The target is D,D-heptose 1,7-bisphosphate phosphatase from Gammaproteobacteria, and the binder is a 68-residue minibinder.

Target sequence: MLTMDKAVFFDRDGVINVDSGYVGKIEDFHFIEGVPEALYAIRMKGYRLILVTNQSGIGRGYYSEDDFWELCDYMQESLEYNYALFDAIYFCPHHPEATLESYRCDCECRKPKPGMFLQAKEDLNLNLSASIMIGDHAGDLIAARRAGVKKLLLVGEHIQEEQGKIDNIEVFDDLVAVVKEYKGF

Starting binder sequence: MRRVTYRSLRRLVRRFAEEEGLTQREFYRILFAFWREIERHGATTESEVRQILYRYRWLFRAFRRRRR

Structure prediction before any mutation:
């Protein structure tokens, strides 16, 4: 009998780190207050931690895939102090209007399309209907819903303008509030 | 023996990836797969991690040869 895991999927910018626009370098990466501890708490509830992030700055030439992975390595080393490492990291460097031709396409991985979630399901053998998505824009939640994720949480600074764009979601101030207040873990 | 860290695991897997000619994408997919495997086995020392990597290395080479 196959044992399926459940996961919490996270957007990066505006959920994990402060979104200062095209965050692709270590010096620009700053955890939102309480995030490492919140990630550990979610892990202890029995969830895999999976990052799913659009990174169109790569296709625009603002930073490279090497830069992105160097930042990811830094983030993982920092999270290790809290026992809160991501179990998988997925990103989309593509955009239909990307400056760099190799990234210019209408791919299946760029949210609100579900491709990154479907890849994670295959890689980790996930039960998506038992899984959660936490994002700060409606497009994050739409992508997760399209993939079959049933529990959709909106956080961050854009709640008022974003929650009208999608139905059947729950709203919290930030990841810390999710850990304290969400009853569907 | 010291506890394995993300950095030390990455260094071990990178040596493997260089020997096998893996792309950066393949490297990170394997790195995260190995991290999950280490947690499943409860490995906490570099020696224990090497034993897991050595066994996994054989399986990976078999898959790559079949595809190539």
């Amino acid at each position: 009998m196959l044992t399926m895991d459940k996961a919490v999927f996270f957007d990066r910018d505006g959920v994990i780190n402060v979104d200062s626009g095209y965050v692709g370098k270590i010096e620009d990466f700053h955890f939102i207050e309480g995030v490492p501890e919140a990630l550990y708490a979610i892990r202890m509830k029995g969830y895999r931690l999976i990052l799913v992030t659009n990174q169109s700055g790569i296709g625009r030439g603002y930073y490279s895939e090497d830069d992105f992975w160097e930042l990811c390595d830094y983030m993982q080393e920092s999270l290790e102090y809290n026992y809160a490492l991501f179990d998988a990291i997925y990103f989309c460097p593509h955009h239909p209007e990307a400056t760099l031709e190799s990234y210019r396409c209408d791919c299946e991985c760029r949210k609100p399309k579900p491709g990154m979630f479907l890849q994670a399901k295959e890689d980790l053998n996930l039960n998506l209907s038992a899984s959660i998505m936490i994002g700060d824009h409606a497009g994050d939640l739409i992508a997760a819903r399209r993939a079959g994720v049933k529990k959709l949480l909106l956080v961050g600074e854009h709640i008022q303008e974003e929650q009208g764009k999608i139905d059947n979601i729950e709203v919290f101030d930030d990841l810390v509030a999710v850990v304290k207040e969400y009853k569907g873990f | 023996m010291r506890r394995v860290t993300y950095r030390s695991l990455r260094r071990l897997v990178r040596r493997f990836a260089e020997e096998e000619g893996l792309t950066q994408r393949e490297f990170y997919r394997i790195l995260f797969a190995f991290w999950r495997e280490i947690e499943r086995h409860g490995a906490t020392t570099e020696s224990e991690v090497r034993q897991i990597l050595y066994r996994y290395r054989w399986l990976f080479r078999a898959f790559r040869r079949r595809r190539r």

Every structure and every outcome below is computed by a structure prediction model; nothing has been measured in an assay.

## Variant 1: Tyr6 and Gln24

Q: The starting design is our first template, the design each variant is compared with. On its helix 1, Tyr6 hydrogen-bonds to the target's Asp73, lies against Asp73, Gln76 and Leu85, and makes a backbone hydrogen bond to Glu80. On helix 2, Gln24 hydrogen-bonds to Asp66 and rests on Trp69. Does the variant with Tyr6 to Lys and Gln24 to Leu weaken or strengthen the predicted association with the target?

A: It is predicted to weaken it, by a large margin, so the template stays. The model finds no reliable placement for either new side chain. Lysine lacks the aromatic ring that tyrosine lays on the target, which may matter here, but the pair doesn't separate the two effects.

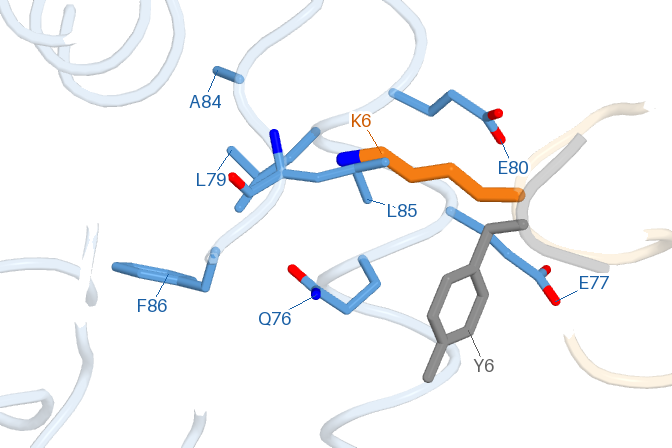
Tyr6 to Lys on the earlier pose, near target residues Gln76, Glu80 and Leu85; old side chain gray, new one orange, target residues blue. In every panel, a dashed line is a polar contact in that particular model; some don't hold up in repeat predictions, and the text doesn't count them.

## Variant 2: Glu39

Q: Glu39, on helix 2, forms a salt bridge with the target's Arg43 but also sits close to Asp87, which carries the same negative charge. Does Glu39 to Gln undermine what the template already does well?

A: No, it is predicted to keep pace, and the template is retained. Gln39 has no lasting contact with the target. Perhaps losing the attraction to Arg43 is offset by easing the repulsion from Asp87.

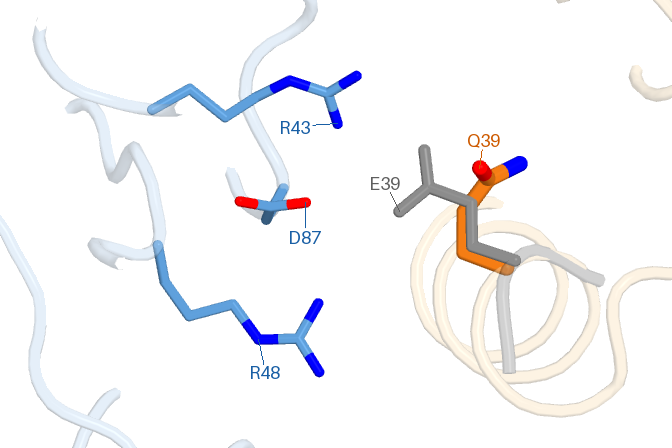
Glu39 to Gln, with target residues Arg43, Arg48 and Asp87.

## Variant 3: Thr5 and Tyr28

Q: Thr5, in a loop, only grazes the target's Glu80. Tyr28, on helix 2, lies against Trp69 and Asp73 and hydrogen-bonds to Asp73. Is the pair Thr5 to Ile and Tyr28 to Met tolerated without loss of predicted affinity?

A: No, a large loss is predicted, and the template stands. Neither new residue is placed with confidence. Methionine can pack but cannot replace tyrosine's hydrogen bond to Asp73, a likely part of the cost.

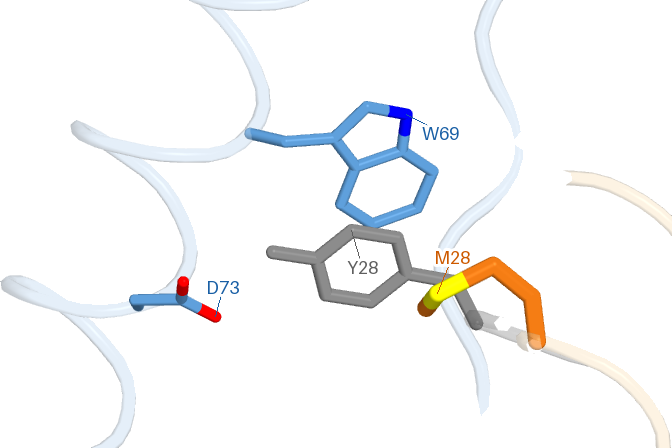
Tyr28 to Met on the earlier pose, with target residues Trp69 and Asp73.

## Variant 4: Tyr6 again

Q: Tyr6 still holds the contacts described at the outset, with Asp73, Gln76, Glu80 and Leu85. Does Tyr6 to Trp favour binding or disfavour it?

A: The prediction is that it favours binding, clearly, and Trp6 is carried into the new template. Trp6 keeps a hydrogen bond to Asp73, the backbone hydrogen bond to Glu80, and the packing on Gln76 and Leu85. The larger aromatic surface probably suits this spot.

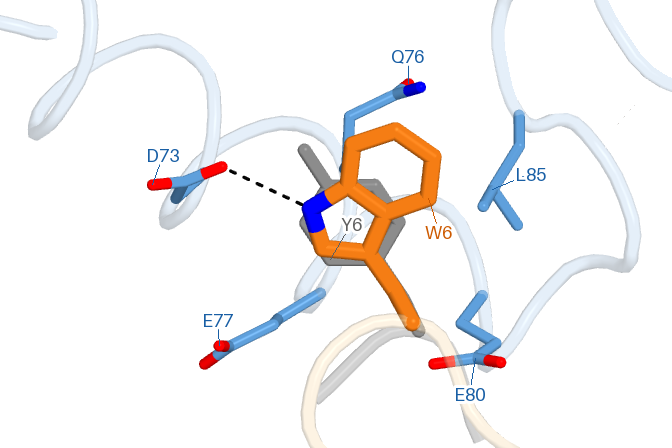
Tyr6 to Trp, with target residues Asp73, Gln76, Glu80 and Leu85.

## Variant 5: Phe32 and Arg40

Q: Phe32, on helix 2, packs against the target's Trp69, Asp87, Ala88 and Ile89, while Arg40 has no steady contact. What is the expected binding outcome of Phe32 to Asn with Arg40 to Lys?

A: Probably much diminished binding, so the template is unchanged. The interface can't be read reliably at either position. Asparagine is small and polar, a poor stand-in for phenylalanine beside Ala88 and Ile89.

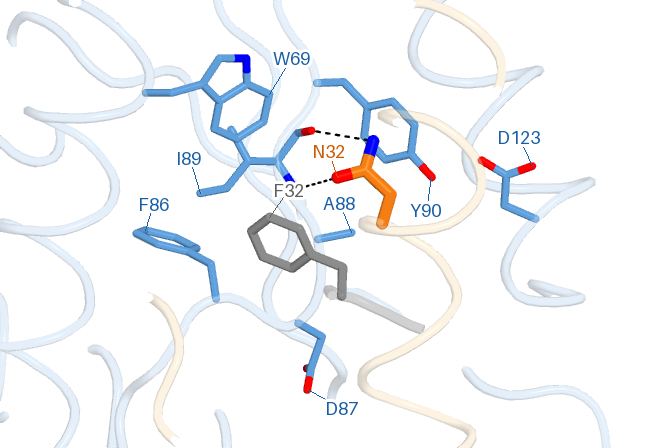
Phe32 to Asn, with target residues Trp69, Asp87, Ala88 and Ile89.

## Variant 6: Arg29 and Arg36

Q: Two helix 2 arginines change. Arg29 forms a salt bridge with the target's Asp123; Arg36 hydrogen-bonds to the backbone of Asp87 and packs on Asp87 and Leu124. Does the variant with Arg29 to Glu and Arg36 to Gln weaken or strengthen the predicted association?

A: It weakens it greatly, according to the prediction, and the template is kept. No trustworthy contacts emerge for Glu29 or Gln36. Glutamate would set a negative charge facing Asp123, a plausible source of repulsion, though the share of each substitution is unknown.

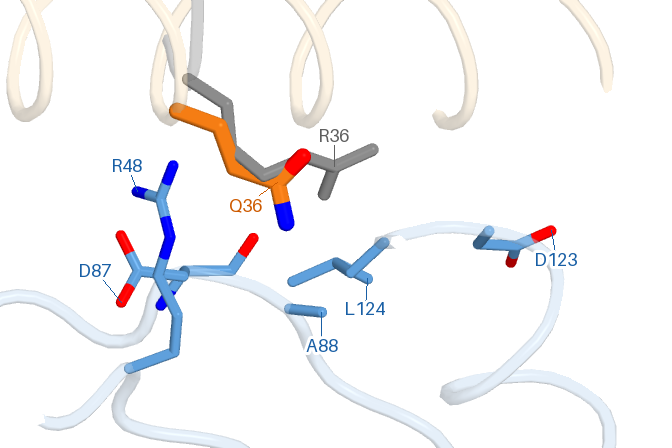
Arg36 to Gln on the earlier pose, with target residues Asp87 and Leu124.

## Variant 7: Arg7 and Arg29

Q: Arg7, on helix 1, forms a salt bridge with the target's Glu77, and Arg29 forms its own with Asp123. Does combining Arg7 to Ile with Arg29 to Lys undermine what the template does well?

A: Yes, the modelled interface is badly undermined, and the template remains. Where the new side chains settle is uncertain. Isoleucine has no charge to offer Glu77, whereas Lys29 keeps its positive charge, so the loss at position 7 is the easier one to explain, not a proven cause.

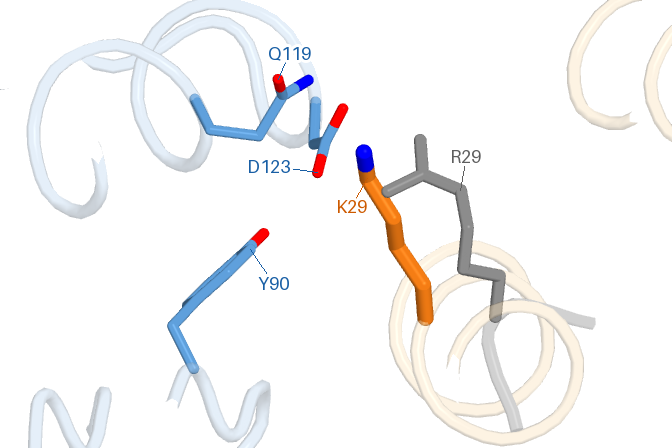
Arg29 to Lys, with target residues Gln119 and Asp123.

## Variant 8: Phe32 and Arg36

Q: Phe32 covers Trp69, Asp87, Ala88 and Ile89 of the target; Arg36 holds the Asp87 backbone and packs on Asp87 and Leu124. Is Phe32 to His with Arg36 to Gln tolerated without loss of predicted affinity?

A: No, affinity is predicted to fall sharply, and the template is not replaced. The model gives no dependable view of His32 or Gln36. Histidine is aromatic but more polar than phenylalanine, which may suit Ala88 and Ile89 less well.

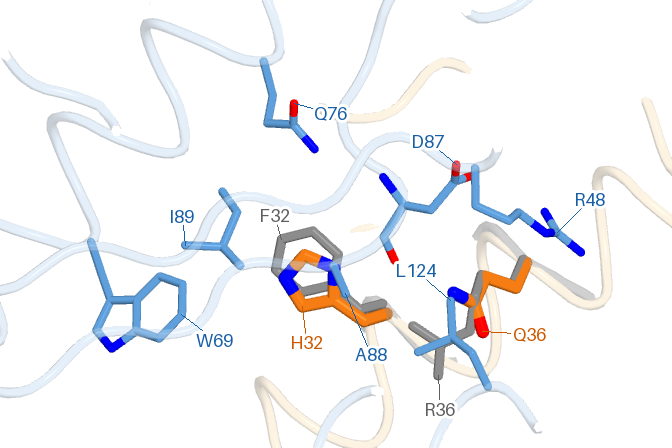
Phe32 to His and Arg36 to Gln on the earlier pose, with target residues Asp87, Ala88, Ile89 and Leu124.

## Variant 9: Arg7 and Arg10

Q: These two helix 1 arginines face acidic target residues: Arg7 pairs with Glu77, while Arg10 pairs with Asp73 and packs on it. Does exchanging them, Arg7 to Leu and Arg10 to Met, favour binding or disfavour it?

A: It strongly disfavours binding in the prediction, and the template holds. Neither replacement gets a firm position. Both are uncharged, so the likely cost is two lost salt bridges, not divisible between the positions.

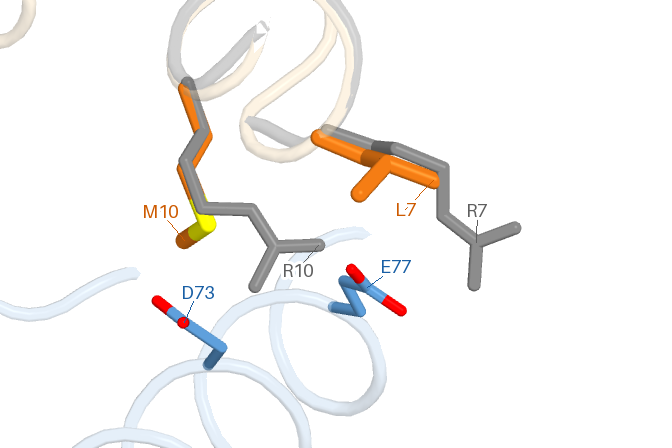
Arg7 to Leu and Arg10 to Met on the earlier pose, with target residues Asp73 and Glu77.

## Variant 10: Thr5 and Tyr28

Q: Thr5 makes only slight contact with Glu80; Tyr28 packs on Trp69 and Asp73 and hydrogen-bonds to Asp73. What is the expected binding outcome of Thr5 to Tyr with Tyr28 to Met?

A: Probably far weaker binding, with the template staying in place. Again the new contacts cannot be resolved. Met28 also featured in variant 3, beside a different residue 5, and its missing hydrogen bond to Asp73 remains a reasonable suspect.

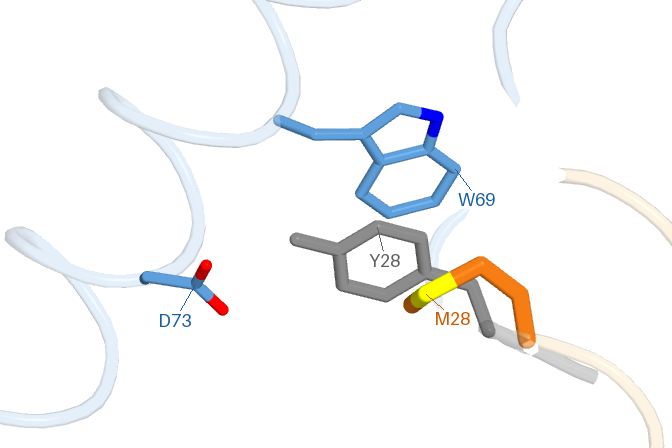
Tyr28 to Met on the earlier pose, with target residues Trp69 and Asp73.

## Variant 11: Gln24 and Glu39

Q: Gln24 hydrogen-bonds to the target's Asp66 and packs on Asp66 and Trp69; Glu39 forms its salt bridge with Arg43. Does the variant with Gln24 to Met and Glu39 to Asn weaken or strengthen the association?

A: It does neither, as far as the prediction can tell, and the template is kept. Met24 still packs on Trp69 but gives up Asp66, Asn39 just brushes Asp87, and Phe32 loses its contact with Trp69. Methionine's apolar chain probably preserves enough packing on Trp69.

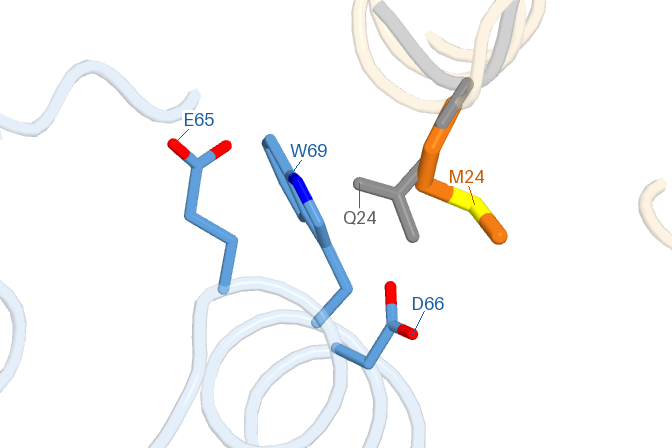
Gln24 to Met, with target residues Asp66 and Trp69.

## Variant 12: Glu37 and Phe63

Q: Glu37, on helix 2, and Phe63, on helix 3, have no steady contact with the target. Does changing them, Glu37 to Leu and Phe63 to Tyr, undermine what the template does well?

A: No, it builds on it: binding is predicted to be clearly better, and both substitutions enter the new template. Neither new residue reaches the target steadily either. Trp6 even loses its packing on Leu85, and Phe32 its packing on Trp69, so the contacts don't explain the gain.

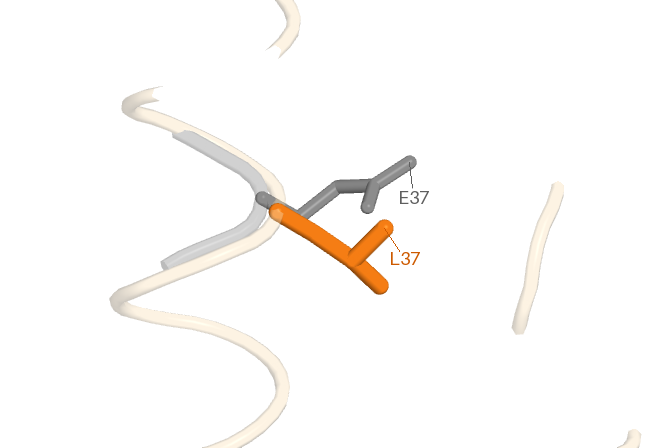
Glu37 to Leu, with no target residue close enough to be drawn.

## Variant 13: Tyr28 and Arg36

Q: Tyr28 packs on Trp69 and Asp73 with a hydrogen bond to Asp73, and Arg36 holds the Asp87 backbone while packing on Asp87 and Leu124. Is Tyr28 to Glu with Arg36 to Val tolerated without loss of predicted affinity?

A: No, a large drop is predicted, and the template survives. No contact of Glu28 or Val36 can be trusted. Glu28 would bring negative charge towards Asp73, and Val36 cannot hydrogen-bond through its side chain; either could contribute.

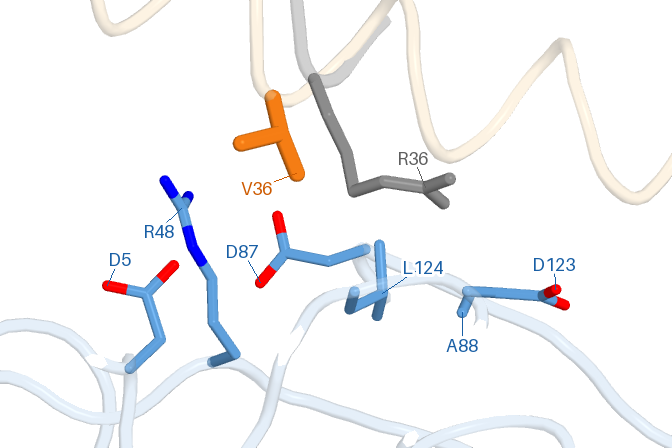
Arg36 to Val, with target residues Asp87 and Leu124.

## Variant 14: Tyr28 and Phe32

Q: Tyr28 keeps its contacts with Trp69 and Asp73, while Phe32 now packs on Gln76, Asp87, Ala88 and Ile89. Does Tyr28 to Glu with Phe32 to Asn favour binding or disfavour it?

A: Binding is heavily disfavoured in the prediction, and the template is unaltered. The model is unsure of both new side chains. Two aromatic residues give way to polar ones, which likely costs packing.

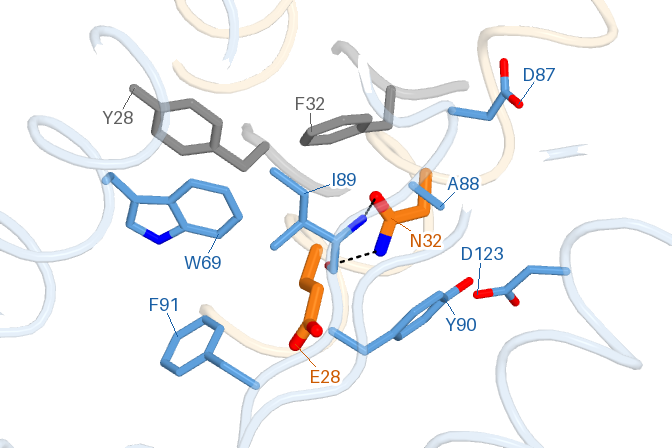
Tyr28 to Glu and Phe32 to Asn, with target residues Trp69, Asp87, Ala88 and Ile89.

## Variant 15: Phe32 alone

Q: Phe32 packs on Gln76, Asp87, Ala88 and Ile89, and this time nothing else changes. What is the expected binding outcome of Phe32 to Asn?

A: Probably greatly diminished binding, so the template is kept. Asn32 has no dependable pose. Here the predicted loss belongs to this substitution alone, most likely because a large apolar ring is gone.

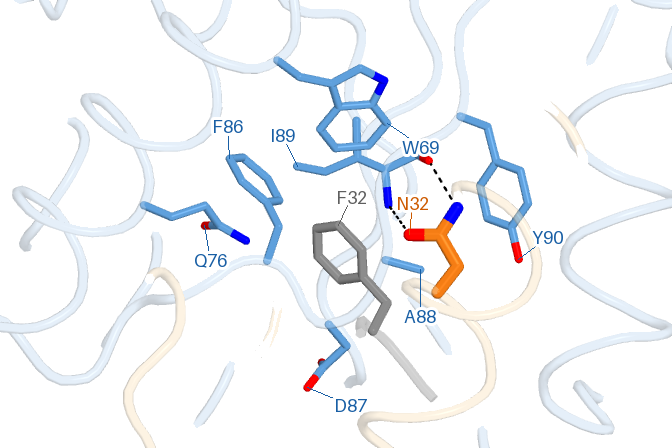
Phe32 to Asn, with target residues Gln76, Asp87, Ala88 and Ile89.

## Variant 16: Phe32 and Arg40

Q: Phe32 has the same four target neighbours, and Arg40 has no steady contact. Does the variant with Phe32 to Asn and Arg40 to Lys weaken or strengthen the association?

A: It is predicted to weaken it severely, and the template stands. Neither new side chain is confidently placed. Since Phe32 to Asn alone already costs as much in kind, Arg40 to Lys, which keeps the charge, need not be blamed.

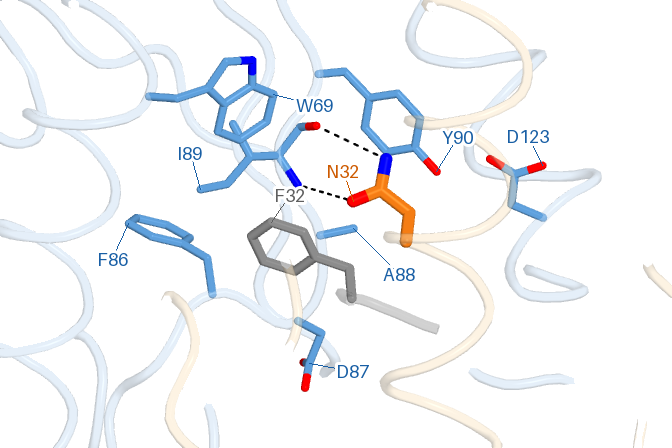
Phe32 to Asn, with target residues Trp69, Asp87, Ala88 and Ile89.

## What this target wants from a binder

The overall best is the template from variant 12, carrying Tyr6 to Trp, Glu37 to Leu and Phe63 to Tyr, and its predicted binding is far better than the starting design's.

Final binder sequence: MRRVTWRSLRRLVRRFAEEEGLTQREFYRILFAFWRLIERHGATTESEVRQILYRYRWLFRAYRRRRR

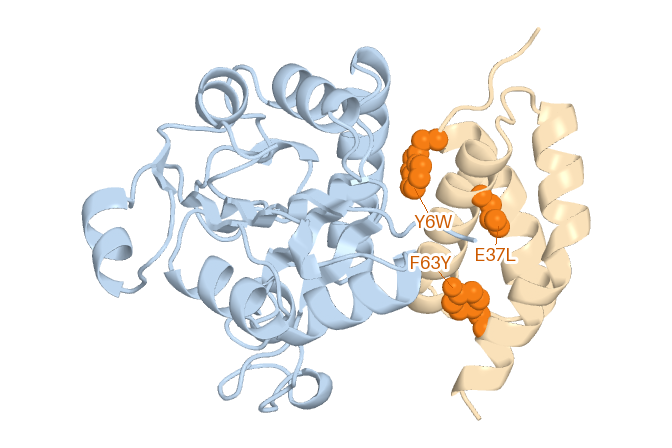
The whole final complex, target pale blue and binder pale orange, with the side chains that differ from the start as orange spheres.

The predictions favor a large aromatic residue at position 6, tryptophan over tyrosine, beside Asp73, Gln76 and Glu80. They favor phenylalanine at 32, against Ala88 and Ile89; asparagine there is costly even alone. Tyrosine at 28 looks valuable for Trp69 and Asp73, though methionine and glutamate were tried only in pairs.

The target's acidic residues appear to want positive partners: Arg7 for Glu77, Arg10 for Asp73, Arg29 for Asp123. Arg36 serves the Asp87 backbone and Leu124. Keeping all four is the safer choice, though no variant isolates any of them.

Positions 24 and 39 look more forgiving: methionine at 24 with asparagine at 39, or glutamine at 39 alone, leaves predicted binding about level. Avoid polar replacements at 32, and be wary of removing positive charge near the acidic residues. Finally, don't ignore residues away from the interface: Glu37 to Leu and Phe63 to Tyr together improve the prediction, for reasons the contacts don't reveal.